The binder covers a surface of loops and short strands on a DUF4241 domain-containing protein from Nostoc, where acidic side chains lie among hydrophobic residues and exposed backbone. It is a minibinder of 68 residues.

Target sequence: MDYLKFVQAFQNQQVATSEPNEIIFNTYNIGELVLTSGRLVACDPLVNPDSEPFKVTLNPGRYPVILSVAHFQRNNDRRVVYAMLCLSQQTPVRWEMATTCNEDENLSLLAEGEIFGYGVDSGTGCFMDADAAEIINESMYSAYSTKTRAEDLTYQIECELQKNYSDTWDWANVCVDNSTHANVIAFHSGWGDGIYPTYFGYDATNNIVNVITDFNL

Starting binder: LSLADLFRISNVRQDDRGYYHPAGFRAERLEVYIEDGRYILVFSNPREEATFAIAPSGRRRYVRLKRF

Predicted starting complex, target first:
């Protein structure tokens, strides 16, 4: 995790480079994620909503999701650089790559430049609780078998992305359970399709203060 | 799980030149094996290697990306 790039990306209106490749960063609060179980999933919600949650469990609650969007002045592209789940206001002092419950994800064996992450094939990433993931996955199977697309939560995510589209990037915040308020928060995945890591940020007292997906811009 | 099931779960397509495109990664080579009850798919080209791990249920996936 590049700490200097992270700091730059979350300082609103921050210029990152010189001409002609000038980049201006803007931040957007796109709502709160409801963690009903604290088991966090990061994935492509339109392709792999059945992805495994991270091994590290968070405290249940409601937490802001903040995007850093890089505005490339040369071609007027806007791309999500980071998606951040904010668990506290404390400044992280270190980062650890997130791993799922798969026991072979051993961080001590990663070579330099290697990552664990998730694949994106719809140009979209997300954060959601594992409870929300189960509901979305069930709705997708039900909608497929009954051909009732309007009840397919993945279709609702697509519709919300279109509604919030803004010149090369988009986001969605879709409630999937009215009783718990469980939701999915989805966002454009940098340049689109790819393989992207997620990190846990820790403060000086070893508490998790944020979770960040890095779209490798 | 069959190879076809694994490709569907991993959203893998093969183009008309024979390359595989898992998660936007273009691979020339695929190795498939079973390790500790999971399906391991290793896609590679001269510059990069992506490894997918899939449970027998098809619900568990992770990706390891290595750059040479």
């Amino acid at each position: 995790m590049d700490y200097l790039k992270f700091v730059q990306a979350f300082q609103n209106q921050q210029v990152a480079t010189s001409e002609p490749n000038e980049i201006i960063f803007n931040t957007y609060n796109i709502g709160e994620l409801v963690l009903t179980s604290g088991r966090l999933v990061a994935c492509d919600p339109l392709v792999n909503p059945d992805s495994e949650p991270f091994k590290v469990t968070l405290n249940p609650g409601r937490y802001p999701v903040i995007l850093s969007v890089a505005h490339f002045q040369r071609n007027n592209d806007r791309r999500v650089v980071y998606a951040m789940l904010c668990l506290s206001q404390q400044t992280p002092v270190r980062w650890e790559m997130a791993t799922t419950c798969n026991e072979d994800e051993n961080l001590s064996l990663l070579a330099e430049g290697e990552i664990f992450g998730y694949g994106v094939d719809s140009g979209t990433g997300c954060f959601m609780d594992a409870d929300a993931a189960e509901i979305i996955n069930e709705s997708m199977y039900s909608a497929y078998s009954t051909k009732t697309r309007a009840e397919d939560l993945t279709y609702q995510i697509e519709c919300e992305l279109q509604k919030n589209y803004s010149d090369t990037w988009d986001w969605a915040n879709v409630c999937v359970d009215n009783s718990t308020h469980a939701n999915v928060i989805a966002f454009h995945s940098g340049w689109g399709d790819g393989i992207y890591p997620t990190y846990f940020g820790y403060d000086a007292t070893n508490n998790i203060v944020n979770v960040i997906t890095d779209f490798n811009l | 799980l069959s190879l076809a099931d694994l490709f569907r779960i991993s959203n893998v397509r093969q183009d008309d030149r024979g390359y595989y495109h898992p998660a936007g990664f273009r691979a020339e080579r695929l190795e498939v094996y079973i390790e500790d009850g999971r399906y391991i798919l290793v896609f590679s080209n001269p510059r990069e290697e992506a490894t997918f791990a899939i449970a027998p249920s098809g619900r568990r996936r992770y990706v390891r990306l290595k750059r040479f």

All structures here are computer models, and every effect on binding is predicted from them rather than measured.

## Mutant 1: R60I

What happens when R60I replaces an arginine in strand 5 of the starting binder?

Result: It is expected to enhance affinity greatly and is carried forward. Arg60 only grazes the target's Glu52, whereas Ile60 rests against target Asn48 and forms a backbone hydrogen bond with Glu52. Beta-branched isoleucine favors an extended chain, which may help align the strand with this target loop. The binder's Arg59 also gains a salt bridge to target Asp50.

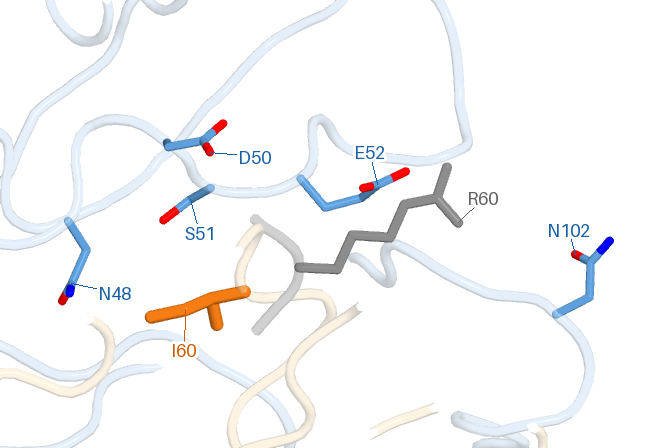
R60I, with the old side chain in gray, the new one in orange, and target Asn48, Asp50, Ser51, Glu52 and Asn102 in blue. These views use one predicted model apiece and draw its polar contacts as dashes; the text follows the consensus of the predictions, so the two can differ.

## Mutant 2: G24H

How does G24H, in a binder loop, compare with the best design so far?

Result: The mutant comes out far behind in the prediction, so Gly24 stays. Glycine lightly contacts target Val120, Asp121 and Asp193; with histidine, the binder cannot be placed reliably. The ring may not fit, or the loop may need backbone angles that glycine adopts more easily.

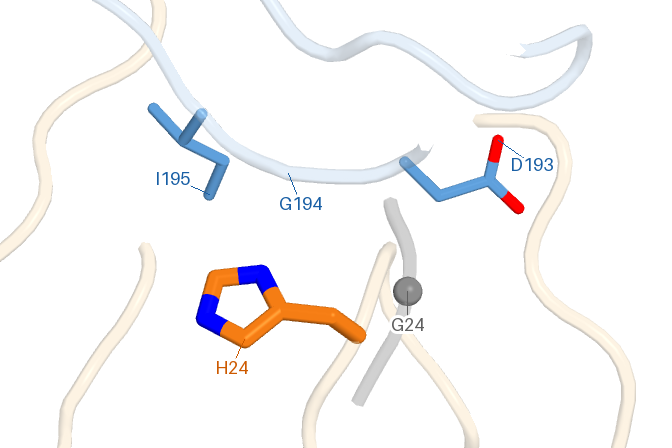
G24H beside target Asp193, Gly194 and Ile195.

## Mutant 3: Y39D

What follows from Y39D in the binder's strand 3?

Result: It is predicted to be deleterious and is dropped. Neither residue keeps a contact with the target, yet binder Ile60 loses its hold on target Asn48 and Glu52, and binder Arg61 no longer lies against Glu52. Aspartate is a poor strand former and may disturb the sheet supporting them.

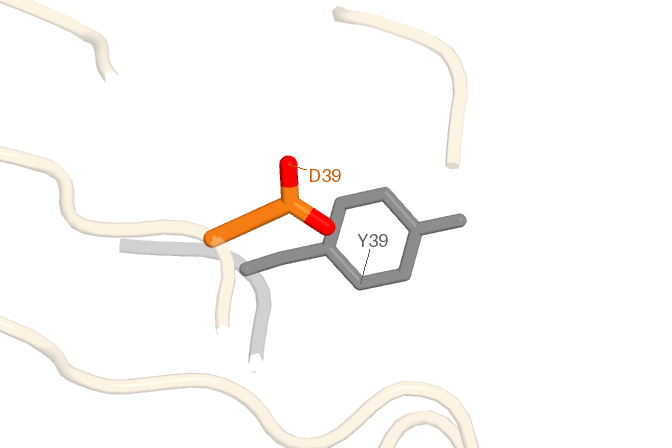
Y39D, with no target residue close enough to draw.

## Mutant 4: R8M

Does R8M, which removes a charge from the binder's helix 1, change anything?

Result: The substitution is predicted to be neutral and is not kept. Neither arginine nor methionine engages the target consistently here.

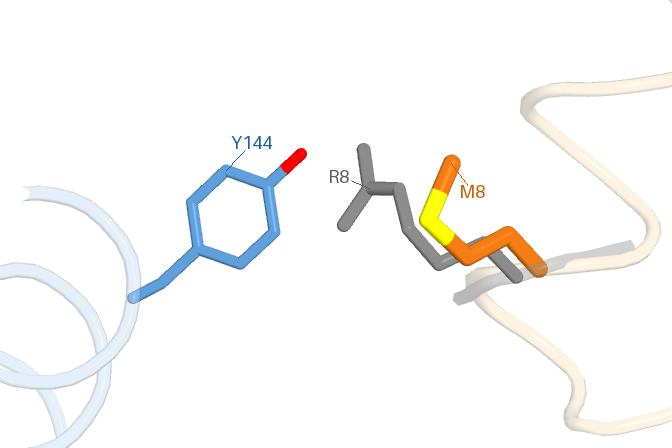
R8M with target Tyr144.

## Mutant 5: F25I

F25I trades a ring for a branched side chain in a binder loop. How does it fare?

Result: It is predicted to be beneficial and joins the design. Phe25 has no lasting target contact, while Ile25 brushes target Ile195. So light a touch explains little, though isoleucine may also suit the loop's shape.

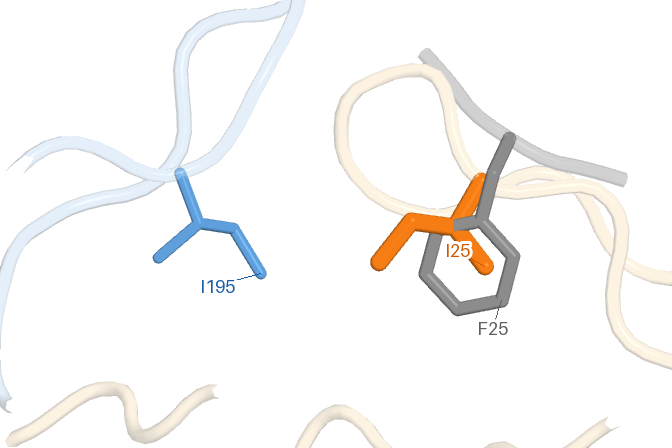
F25I near target Ile195.

## Mutant 6: R61P

What is the effect of R61P in the binder's strand 5?

Result: Proline is predicted to destabilize the complex, and Arg61 is retained. The arginine lies along target Glu52, forms a salt bridge with it, and hydrogen-bonds through its backbone to target Thr100. Pro61 merely skims target Asn102. Proline lacks both the charge and a backbone NH, which probably outweighs the new packing of binder Tyr62 against target Phe54, Thr100 and Gly117.

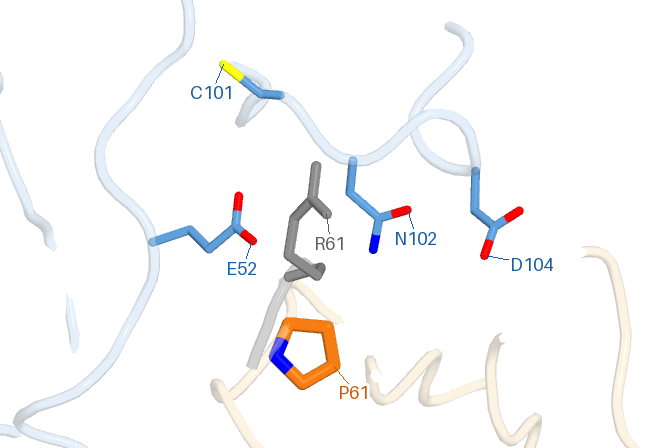
R61P with target Glu52, Cys101, Asn102 and Asp104.

## Mutant 7: S10L/Y62S

How does the binder respond to S10L/Y62S, in helix 1 and strand 5 respectively?

Result: The pair comes out ahead in the prediction, and both are kept. Ser10 grazes target Asp121, and Leu10 grazes Asn48 as well. Tyr62 leans on target Phe116, whereas Ser62 only just reaches target Thr100. Elsewhere, binder Ile60 gains packing against target Ser51, while binder Asn11 loses it against Asp121. These contacts offer no clear explanation, and neither substitution can be credited alone.

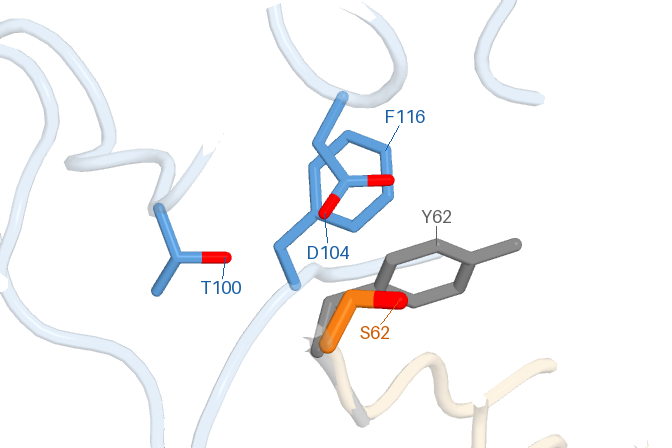
Y62S with target Thr100, Asp104 and Phe116.

## Mutant 8: A23G

What does A23G, which removes a methyl group from a binder loop, do?

Result: It is expected to reduce affinity and is discarded. Gly23 preserves alanine's backbone hydrogen bonds to target Asp121 and Gly194 but loses its packing against target Gly119 and Ile195. The methyl group seems to fill a small nonpolar space, and glycine may also loosen the loop.

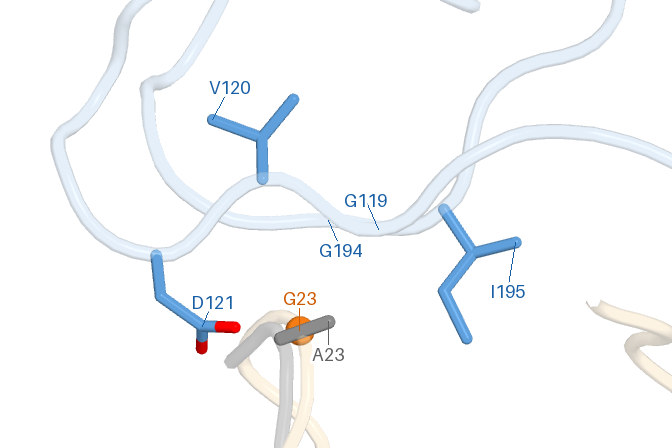
A23G among target Gly119, Val120, Asp121, Gly194 and Ile195.

## Mutant 9: R38N

Where does R38N, in the binder's strand 3, stand against the best design so far?

Result: It is predicted to be advantageous and is carried forward. Arg38 pairs with target Asp104 in the starting design but has no steady partner by this stage. Asn38 makes glancing contact with target Asn102, and binder Arg59 loses a salt bridge to target Glu52. The contacts do not account for the gain.

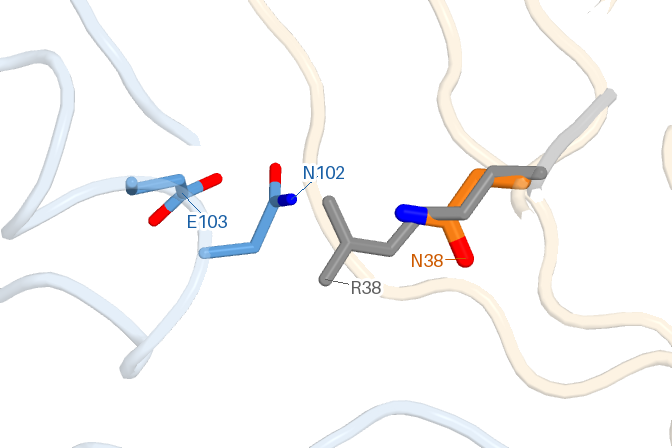
R38N near target Asn102 and Glu103.

## Mutant 10: V32S

What comes of putting a small polar residue into the binder's strand 2 with V32S?

Result: The prediction is essentially unchanged, and Val32 stays. Neither side chain has a persistent contact with the target.

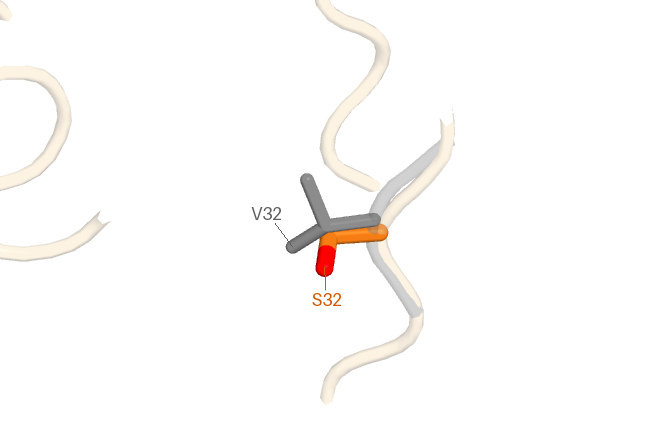
V32S, with no target residue near enough to show.

## Mutant 11: R17E

R17E reverses a charge in a binder loop. What is the outcome?

Result: It is predicted to be tolerated, without gain, and is not adopted. An acidic target could repel glutamate, but neither residue makes steady contact, so this position is probably too distant to matter.

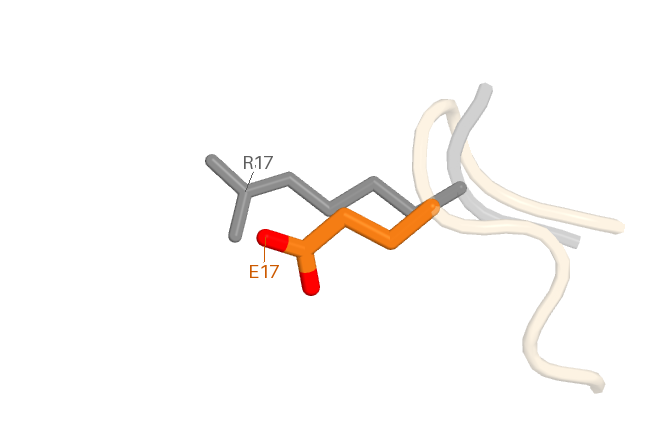
R17E, with no target residue within drawing range.

## Mutant 12: I9V

Does shortening a side chain in the binder's helix 1 with I9V matter?

Result: Affinity is expected to stay about the same, and Ile9 remains. Both residues hydrogen-bond to target Asn48 through the backbone, which presumably makes the extra carbon dispensable.

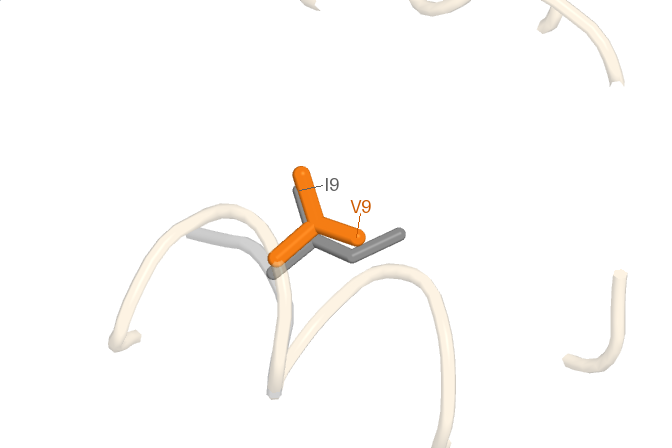
I9V, with no target residue drawn.

## Mutant 13: R59P/I60V

What happens when R59P/I60V alters adjacent positions in the binder's strand 5?

Result: The pair is predicted to be highly damaging and is dropped. Arg59 lies across target Asp50, Ser51 and Glu52 and forms a salt bridge with Asp50; Pro59 keeps only the packing against Asp50. Val60 retains isoleucine's contact with target Asn48 and backbone bond to Glu52, but loses the Ser51 contact and the backbone bond to Asp50. Lost charge pairing and a constrained backbone are plausible causes, although the two substitutions cannot be separated.

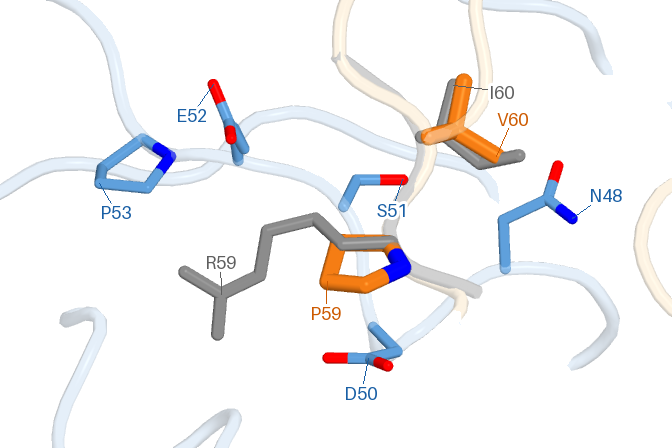
R59P/I60V beside target Asn48, Asp50, Ser51, Glu52 and Pro53.

## Mutant 14: A23S

How does A23S, which adds a hydroxyl to the binder's loop alanine, turn out?

Result: Serine is predicted to destabilize the complex severely, so Ala23 stays. Alanine's packing against target Gly119 and Ile195 disappears, along with its backbone bonds to Asp121 and Gly194. The modelled binder sits differently, with Ser23 skimming target Asn75, Asn76, Asp77 and Thr168. Together with A23G, this suggests a snug site that glycine underfills and for which serine is too large or too polar.

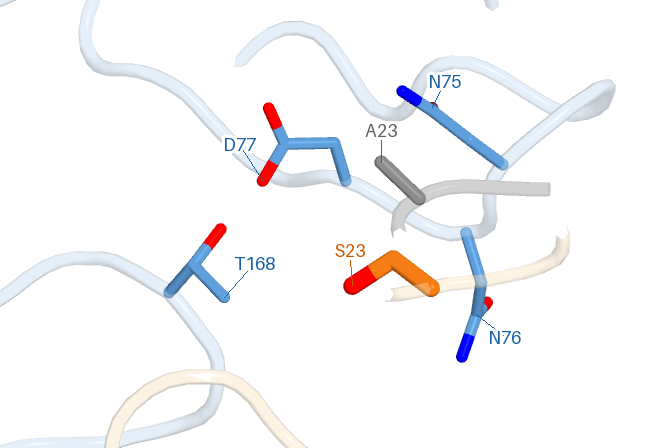
A23S, with the old binder laid onto the new pose near target Asn75, Asn76, Asp77 and Thr168.

## Mutant 15: I60S

What does a polar side chain do in the binder's strand 5, as in I60S?

Result: This mutant falls behind in the prediction and is not kept. Ser60 maintains the backbone bonds to target Asp50 and Glu52, but exchanges isoleucine's packing against Asn48 and Ser51 for a hydrogen bond to Asn48. Binder Ile9 loses its own bond to Asn48, and bonding to target Thr100 shifts from binder Arg61 to Ser62. Isoleucine outperforms both serine and arginine here, which suggests that compact nonpolar bulk suits this spot.

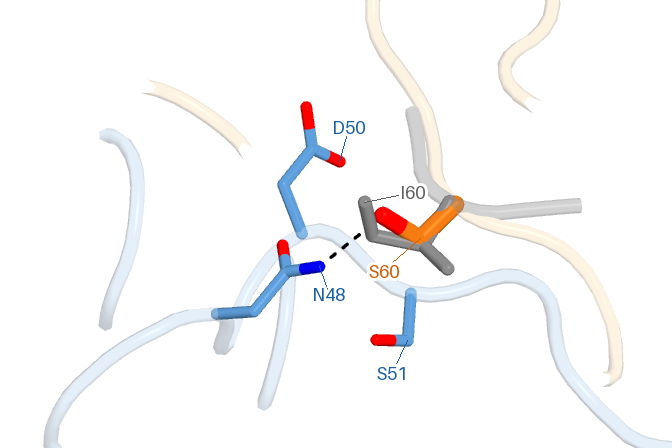
I60S with target Asn48, Asp50 and Ser51.

## The best design and what the target wants

The best design overall carries S10L/F25I/R38N/R60I/Y62S and comes out far ahead of the start in the prediction.

Final binder: LSLADLFRILNVRQDDRGYYHPAGIRAERLEVYIEDGNYILVFSNPREEATFAIAPSGRIRSVRLKRF

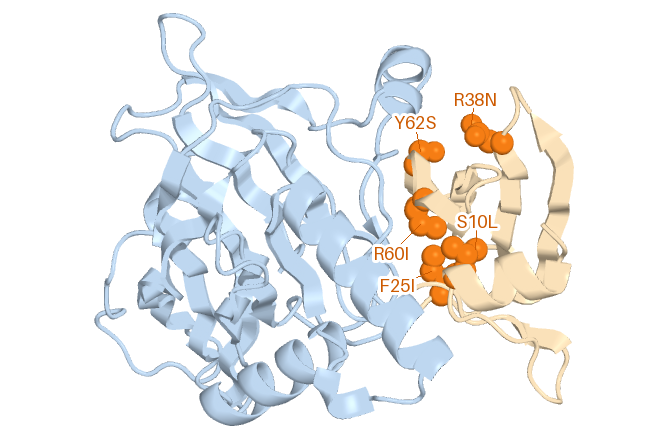
The final complex, with the target in pale blue, the binder in pale orange, and the side chains that differ from the start as orange spheres.

The predictions favor an interface carried by binder residues 59 to 66, whose backbone pairs with that of target Asp50, Glu52, Ile115 and Gly117. Isoleucine is the preferred residue among those tried at binder position 60, flanked by arginines at 59 and 61 that meet target Asp50 and Glu52. Farther along, binder Val63 and Leu65 cover target Ile195, and binder Arg64 pairs with target Glu114, though these positions are not varied.

The other modelled anchor is a binder loop, where the predictions favor alanine at 23, glycine at 24 and isoleucine at 25. They also prefer Asn38, and Leu10 together with Ser62, for less evident reasons. The substitutions tried at binder positions 8, 9, 17 and 32 make little difference.

In the binder, the predictions argue against proline in the contacting strand, glycine or serine at 23, a bulky histidine at 24, and arginine or serine at 60. They also disfavor aspartate at 39, a reminder that a residue can influence the interface without belonging to it.